Biochemist: The target is a DUF3990 domain-containing protein from Anoxybacillus, and the binder is a 94-residue minibinder. Structures and outcomes alike, including whether a substitution raises, lowers or preserves binding, are computed, not measured.
Target sequence: MLNCFKKSFHGTIDVYAYSILENIDIKKGRHFTDFGQGFYVTSSYDQAKEWAMKKYRDHLNSISETKPAIVQLWLDIEALSRYVKSALIFERPDDKWSEFIYNCRKYGRKNVMYHSHDFVCGPLADGKIVPLMNKVERNEISLLEFKRHILPRGNIVNQLSLHTEEALAYVLHKEVHIIETFKISS
Starting binder, the first template: SDDDFDDFLEFIKKQKDKYKKGEIDDDFKLEILDVYDESPDEFEYFFDIFKKVKSSSHHHHHSSSHFFIEEYFDEEFFKFLKKLFKKYLKKYPY

Modelled complex:
């Protein structure tokens, strides 16, 4: 699993892609995420493109003349896995993975990290996380039902979250690729 | 899907009601931002519907959709949401 991230992708917009090329700042990561605040990459170009297109759409009303972009990263995975102090790897979307995501998102609602790992690797969650978490907290569904609803529905796509400067030290190289867009009237 | 958008509309109504009561604390903002991260396309579609209703076109897409639109819309709340999202995207661009 981890070797798939030797070549990794982060989907964003051009303005932020060039900022990321210059320096990755963990504190610019959102707290309400599957593994908590960090810098997220995927081994799937198509998934990163979906991330880029989503962020592009989010910014159409806020930043004029922006374009979707991919930051391609080259990671020293062998050194990363050998020398960081702590790591967590989920090979499958199992009960441990689901429970970890629940806790990361629960803590993330309060802008708090659930864990102190240097990196976390595992499947992307699927589903409508906020309504499901609210139902768990109100005892309307069980944690087991929550875990079932966040399971990937199609092909499993994996993500790697970098949470510390120590993990970021193993990013060897970065390139920015602008995604060509056609004007969309709607 | 229609079920996803119905769930979204119920969330919006709940947050609008809290906003109008002045229940505007950090937990309120974070809950909205959590949904925004998950469902930005739903927010965009919702704002587009609001724009159409405000133009007073008297257009009926479907009776059920038009009926719920009046229940969920408030101009001050929408301006609040857009300002909140702009600040959030600037602070957390990743």
């Amino acid at each position: 699993m981890l070797n798939c991230f030797k070549k990794s992708f982060h989907g964003t917009i051009d303005v932020y892609a060039y900022s990321i090329l210059e320096n990755i700042d963990i504190k610019k990561g959102r707290h309400f995420t599957d593994f908590g605040q960090g810098f997220y990459v995927t081994s799937s170009y198509d998934q990163a493109k979906e991330w880029a297109m989503k962020k592009y759409r989010d910014h159409l009303n806020s930043i004029s003349e922006t374009k979707p972009a991919i930051v391609q990263l080259w990671l020293d995975i062998e050194a990363l896995s050998r020398y960081v102090k702590s790591a967590l790897i989920f090979e499958r979307p199992d009960d441990k993975w689901s429970e970890f995501i629940y806790n990361c998102r629960k803590y993330g609602r309060k802008n708090v990290m659930y864990h102190s790992h240097d990196f976390v690797c595992g499947p992307l969650a699927d589903g409508k996380i906020v309504p499901l978490m609210n139902k768990v907290e109100r005892n309307e569904i069980s944690l087991l039902e929550f875990k079932r609803h966040i399971l990937p529905r199609g092909n499993i796509v994996n993500q790697l979250s970098l949470h510390t400067e120590e993990a970021l030290a193993y990013v060897l190289h970065k390139e920015v690729h602008i995604i060509e867009t056609f004007k969309i009237s709607s | 899907s229609d079920d996803d958008f119905d769930d979204f509309l119920e969330f919006i109504k709940k947050q609008k009601d809290k906003y109008k009561k002045g229940e505007i604390d950090d937990d309120f903002k974070l809950e909205i931002l959590d949904v925004y991260d998950e469902s930005p396309d739903e927010f965009e579609y919702f704002f587009d519907i609001f724009k159409k209703v405000k133009s007073s076109s008297h257009h009926h897409h479907h009776s059920s959709s038009h009926f719920f639109i009046e229940e969920y819309f408030d101009e001050e709340f929408f301006k609040f949401l857009k300002k909140l999202f702009k600040k959030y995207l600037k602070k957390y661009p990743y």
The first mutant carries Tyr92Phe and Tyr94Gln, both in the C-terminal tail. What do those tyrosines touch?

Structural biologist: Tyr92 lies against the target's Lys28, Gly29, Arg30 and His31, and its backbone hydrogen-bonds to Arg30. Tyr94 sits among the target's Ile20, Ile24, Asp25, Lys28, Gly29 and Phe39, with hydrogen bonds to Asp25, Lys28 and Lys55. With both changed, computed binding goes down, and the template stays. The model gives no reliable pose, so new contacts can't be read. Glutamine's lack of an aromatic ring may matter, but the two effects are not separated.

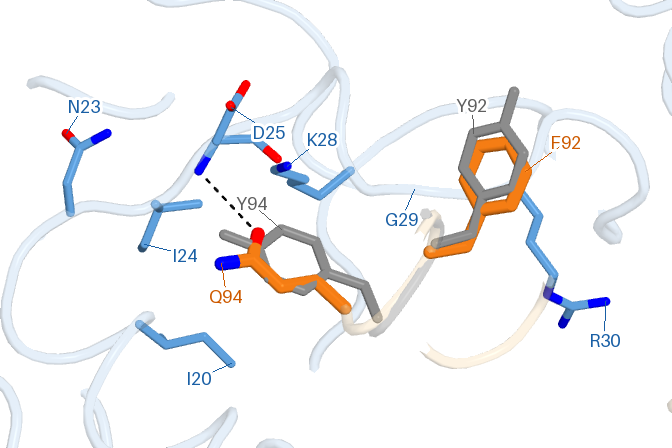
Tyr92Phe and Tyr94Gln near target residues including Ile20, Asp25, Lys28 and Arg30; old side chains are gray, new ones orange and target residues blue. Each close-up shows one of several predicted models, with close polar atoms joined by dashes; some don't hold up in repeat predictions, and the text doesn't count them.

Biochemist: Next, Lys14Glu in helix 1, a full charge reversal.

Structural biologist: Lys14 has no lasting contact with the target. Computed binding stays about level, so the template is kept. Glu14 finds no steady partner either, which probably explains why the reversal matters so little.

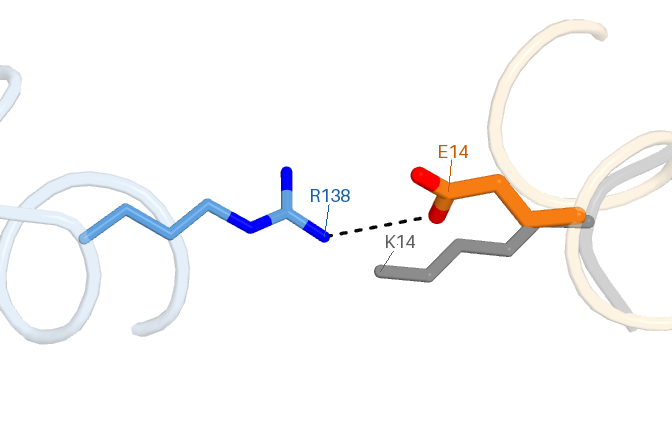
Lys14Glu, with the target's Arg138.

Biochemist: Now three together: Asp34Pro in helix 2, Leu89Phe in helix 5 and Tyr94Asn in the tail.

Structural biologist: Asp34 packs on the target's Phe32 and forms a salt bridge with Arg109. Leu89 packs on Asp58 and His59, while its backbone hydrogen-bonds to Tyr16. Tyr94 fills the site already described. This mutant's computed binding drops, and the template stands. Its pose is unreliable. Proline is a poor fit within a helix, a plausible contributor, but the blame can't be divided.

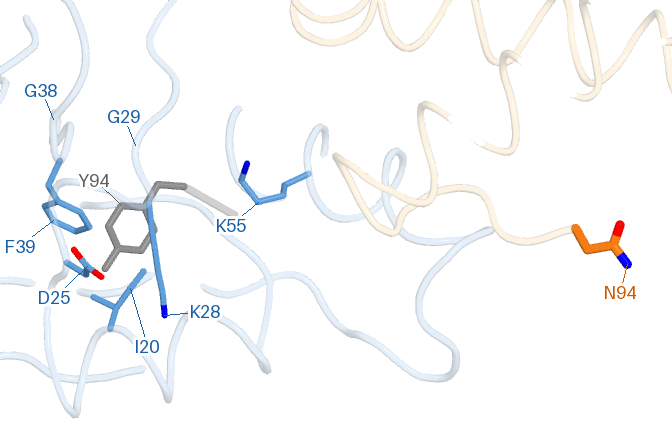
Tyr94Asn laid onto the template's pose, with target residues including Ile20, Asp25, Lys28 and Phe39.

Biochemist: Glu38Trp, alone, near the end of helix 2?

Structural biologist: Glu38 packs on the target's Lys128 and Ile129, and its side chain hydrogen-bonds to the backbone of Ile129 and Val130. Swap in tryptophan and computed binding falls; the template is unchanged. No trustworthy pose emerges. A likely reason is that tryptophan is bulky and lacks the carboxylate that makes those hydrogen bonds.

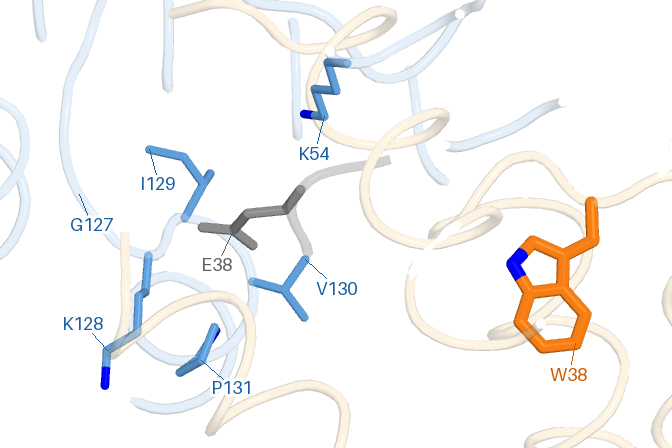
Glu38Trp laid onto the template's pose, with target residues including Lys128, Ile129 and Val130.

Biochemist: The next mutant pairs Asp4Tyr in helix 1 with Asp37Ala in helix 2.

Structural biologist: Asp4 only grazes the target's Lys128. Asp37 packs on Arg30 and forms a salt bridge with it, and its backbone hydrogen-bonds to Lys54. Computed binding is essentially unchanged, so the template remains. Tyr4 now packs on Lys128 and Pro131, whereas Ala37 has no steady contact. Gains at one position may offset losses at the other.

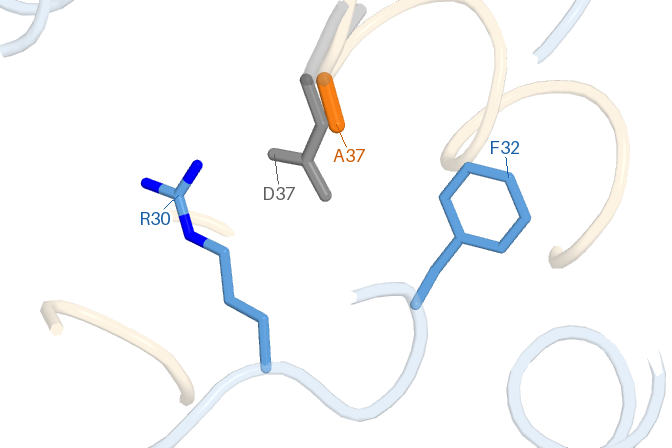
Asp37Ala, with the target's Arg30 and Phe32.

Biochemist: Then Asp4Trp, Pro40Glu at the start of helix 3, and Tyr92Gln.

Structural biologist: Asp4 has that slight contact with Lys128, Pro40 packs on the target's Lys54 and Asp58, and Tyr92 covers the Lys28 to His31 stretch. Down goes computed binding, and the template is retained. Without a dependable pose, the contacts can't explain the result. Glu40 would bring negative charge towards Asp58, one possible problem among three substitutions.

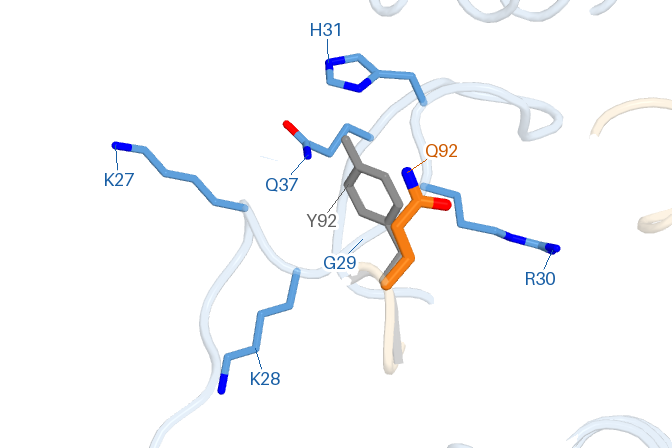
Tyr92Gln, with target residues including Lys28, Gly29, Arg30 and His31.

Biochemist: Another triple: Asp7Glu in helix 1, Ser39Asp in the loop after helix 2, and Leu89Lys in helix 5.

Structural biologist: Asp7 and Ser39 lack steady contacts; Leu89 packs on the target's Asp58 and His59. Here computed binding goes up, and the mutant becomes the template. Lys89 hydrogen-bonds to Ser62 and to the backbone of Asp58, still packing on His59. Glu7 grazes Pro131, and Asp39 grazes Lys54 and Lys128. Lysine's positive charge probably suits the area around Asp58, but credit belongs to the set.

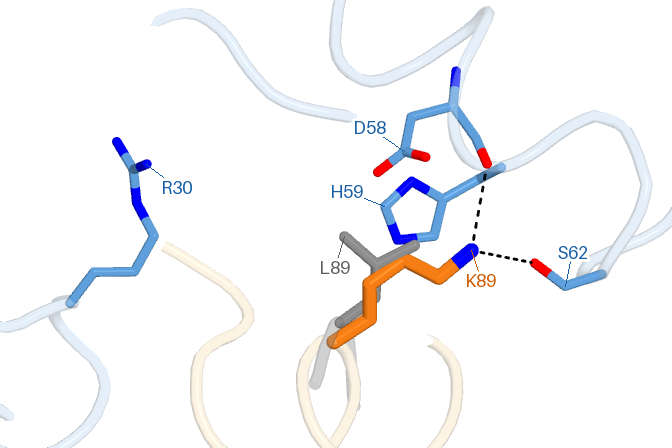
Leu89Lys, with the target's Arg30, Asp58, His59 and Ser62.

Biochemist: What if that lysine becomes tyrosine, Lys89Tyr, with nothing else altered?

Structural biologist: Lys89 has the Asp58, His59 and Ser62 contacts just described. Computed binding declines, leaving the template in place. Tyr89 still hydrogen-bonds to Asp58 and packs on it and His59, but the Ser62 bond is gone. Tyrosine also lacks lysine's positive charge, a likely disadvantage beside an aspartate.

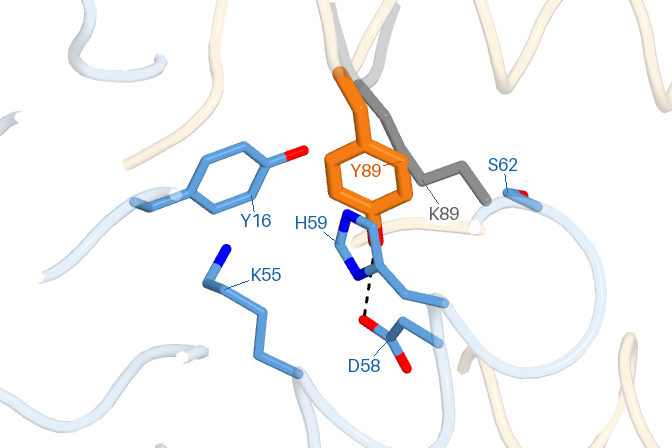
Lys89Tyr, with the target's Tyr16, Lys55, Asp58, His59 and Ser62.

Biochemist: Asp41Lys in helix 3, Lys89Arg and Tyr94Leu come next.

Structural biologist: Asp41 forms a salt bridge with the target's Arg57. Lys89 holds its place by Asp58, and Tyr94 keeps its tail pocket. Computed binding plunges, so the template survives. The pose is too uncertain to interpret. Lys41 would set positive charge against Arg57, which may hurt, but the three substitutions can't be untangled.

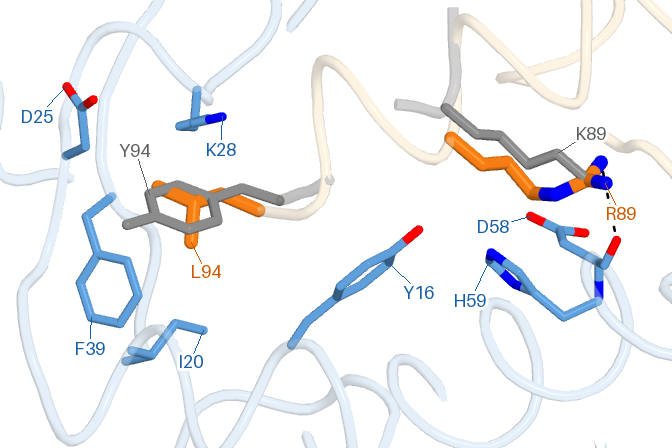
Lys89Arg and Tyr94Leu, with target residues including Tyr16, Lys28, Phe39 and Asp58.

Biochemist: And Asp34Trp, Lys89Tyr and Pro93Trp together?

Structural biologist: Asp34 contacts Phe32 and Arg109, Lys89 sits by Asp58, and Pro93 packs on the target's Tyr16 and Lys28, with a backbone hydrogen bond to Lys55. Computed binding again goes down; the template holds. Trp34 keeps the packing but not the salt bridge, Tyr89 stays on Asp58 and His59, and Trp93 adds contact with Ser19. Lys89Tyr is unfavorable alone, so it may contribute here. The extra contacts don't explain the drop.

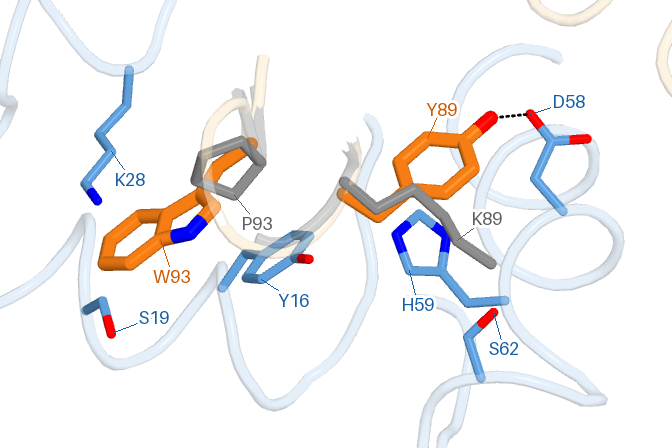
Lys89Tyr and Pro93Trp, with target residues including Tyr16, Ser19, Lys28 and Asp58.

Biochemist: Asp34Leu, Pro40Ala and Tyr94Leu: three smaller or greasier side chains?

Structural biologist: The old residues touch Phe32 and Arg109, Lys54 and Asp58, and the tail pocket, respectively. The result is a steep fall in computed binding, and the template carries on. Again the pose can't be trusted. Leu94 loses tyrosine's ring and hydroxyl, a plausible cost, though its share is unknown.

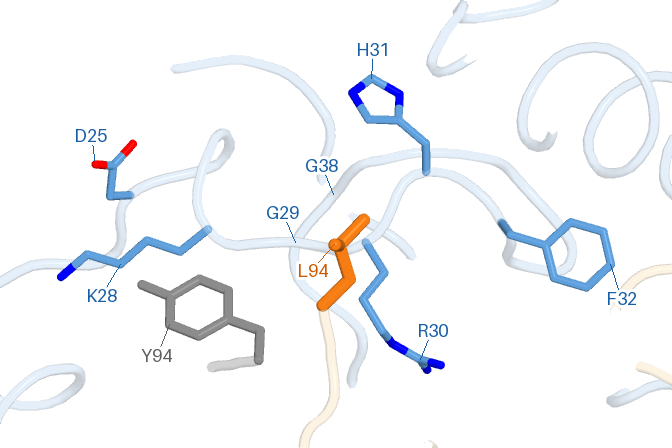
Tyr94Leu laid onto the template's pose, with target residues including Asp25, Lys28, Gly29 and Phe32.

Biochemist: Back to helix 2, with Leu30Trp and Asp37His.

Structural biologist: Leu30 just brushes the target's Arg109 and Asn111; Asp37 has its salt bridge with Arg30. Computed binding slips below the template's, so the template stays. Trp30 packs on Arg109 and Asn111, and His37 hydrogen-bonds to Arg30. Meanwhile, the binder's Glu38 and Glu42 lose contacts with Lys128. Those losses may outweigh the gains, but neither substitution can be singled out.

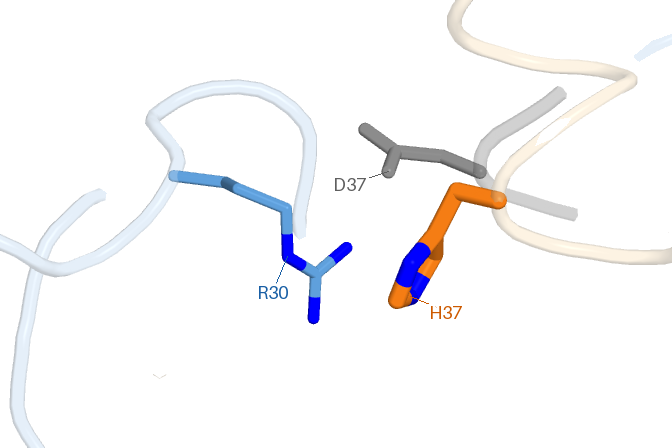
Asp37His, with the target's Arg30.

Biochemist: Try position 30 alone, then: Leu30Asn.

Structural biologist: The starting point is that same glancing leucine. Computed binding goes up, making this mutant the new template. Asn30 hydrogen-bonds to the backbone of the target's Arg109, something leucine's nonpolar side chain cannot do, and that is the likely reason. The binder's Glu42 does lose its salt bridge with Lys128.

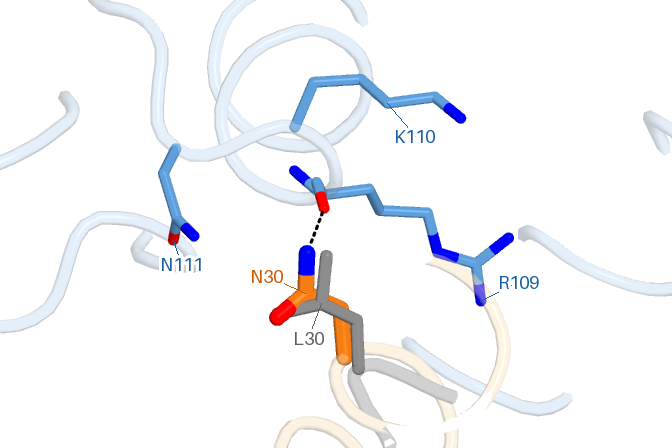
Leu30Asn, with the target's Arg109, Lys110 and Asn111.

Biochemist: Tyr88Gly in helix 5, also alone?

Structural biologist: Tyr88 packs on the target's Arg30 and hydrogen-bonds to it. Removing the side chain lowers computed binding, and the template is not replaced. Gly88 has no steady contact, so losing the ring and hydroxyl probably accounts for much of the drop. The binder's Asp34 also loses its salt bridge with Arg109.

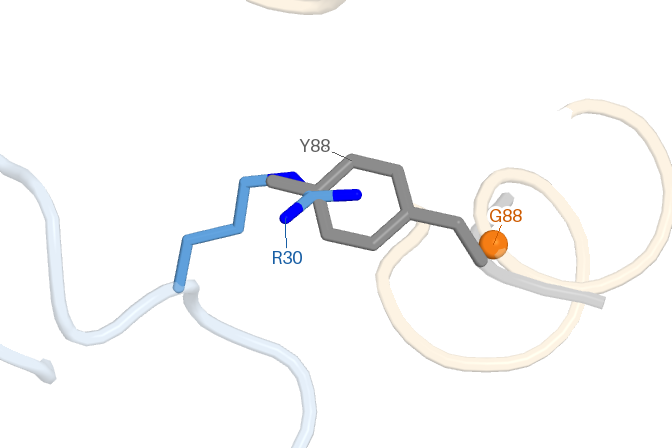
Tyr88Gly, with the target's Arg30.

Biochemist: Val35Ile and Tyr36His in helix 2, plus Tyr92Lys in the tail?

Structural biologist: Val35 packs on the target's Val130, Tyr36 hydrogen-bonds to Asp58, and Tyr92 lies over Lys28 to His31. Computed binding barely moves, and the template is kept. Ile35 and His36 preserve those contacts. Lys92 hydrogen-bonds to the backbone of Lys27 and packs on Lys28 and Arg30. Similar contacts may explain the similar result.

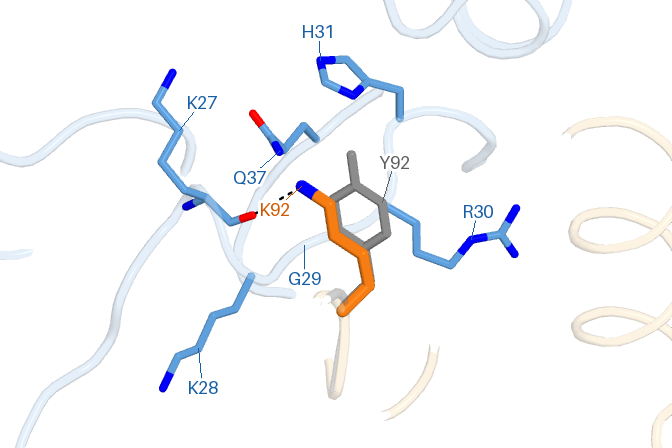
Tyr92Lys, with target residues including Lys27, Lys28, Arg30 and His31.

Biochemist: Asp34Glu, Tyr88Gly and Pro93Ala?

Structural biologist: Asp34 pairs with the target's Arg109, Tyr88 covers Arg30, and Pro93 packs on Tyr16 and Lys28. Computed binding collapses, and the template remains. There is no dependable pose. Tyr88Gly is unfavorable by itself, so it probably contributes; the other two can't be judged separately.

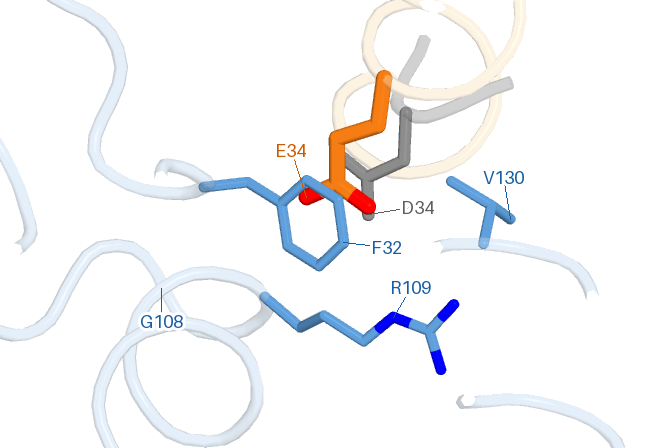
Asp34Glu, with the target's Phe32, Gly108, Arg109 and Val130.

Biochemist: Finally, neighbors in helix 2: Asp34Ala and Val35Tyr.

Structural biologist: Asp34 packs on Phe32 and forms the Arg109 salt bridge; Val35 packs on Val130. Computed binding rises sharply, and this mutant becomes the template. Ala34 packs on the target's Phe32, Arg109 and Val130, while Tyr35 reaches Val130 and Pro131. The binder's Asn30 and Leu33 also gain contact with Phe32. Added nonpolar contact probably outweighs the lost salt bridge, but the pair shares the credit.

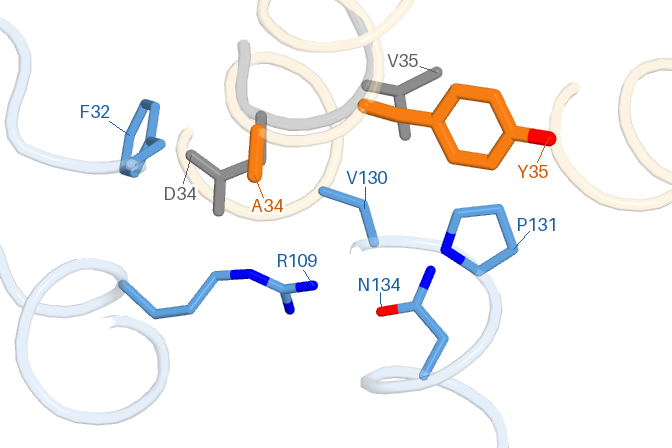
Asp34Ala and Val35Tyr, with the target's Phe32, Arg109, Val130, Pro131 and Asn134.

Biochemist: So that last mutant is the best overall, with computed binding far above the start. It carries Asp7Glu, Leu30Asn, Asp34Ala, Val35Tyr, Ser39Asp and Leu89Lys.
Final binder: SDDDFDEFLEFIKKQKDKYKKGEIDDDFKNEILAYYDEDPDEFEYFFDIFKKVKSSSHHHHHSSSHFFIEEYFDEEFFKFLKKLFKKYKKKYPY

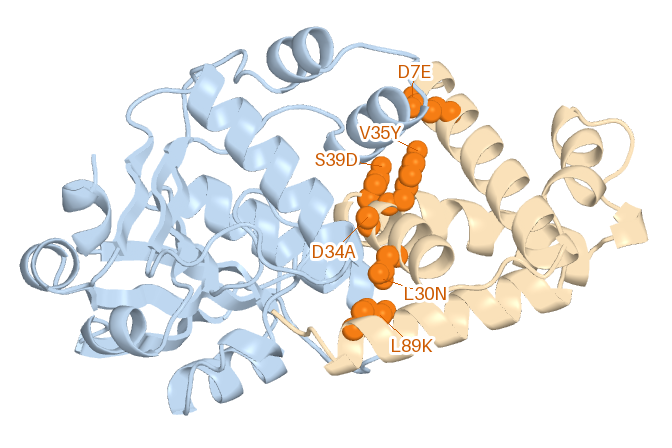
The whole final complex, with the target pale blue, the binder pale orange, and side chains that differ from the start as orange spheres.

Biochemist: What does this target want from a binder?

Structural biologist: The predictions favor a helix 2 that mixes polar and nonpolar contacts. Position 30 wants a side chain that can hydrogen-bond, as asparagine does to Arg109. Alanine at 34 with tyrosine at 35 suits the surface around Phe32, Val130 and Pro131, though only as a tested pair. Glutamate at 38 should stay, since tryptophan alone is unfavorable there.

In helix 5, position 88 needs its tyrosine against Arg30, and 89 favors lysine over tyrosine beside Asp58. In the tail, keep Tyr94: glutamine, asparagine and leucine all appear in weaker mutants, though never alone. Position 92 looks more flexible, since lysine is tolerated in one combination.

Avoid trading away Pro40, Asp41 or Pro93 without testing each singly; their replacements appear only in weaker mutants, always in company. Asp37 is less clear: its salt bridge with Arg30 looks useful, yet alanine there, paired with Asp4Tyr, costs little.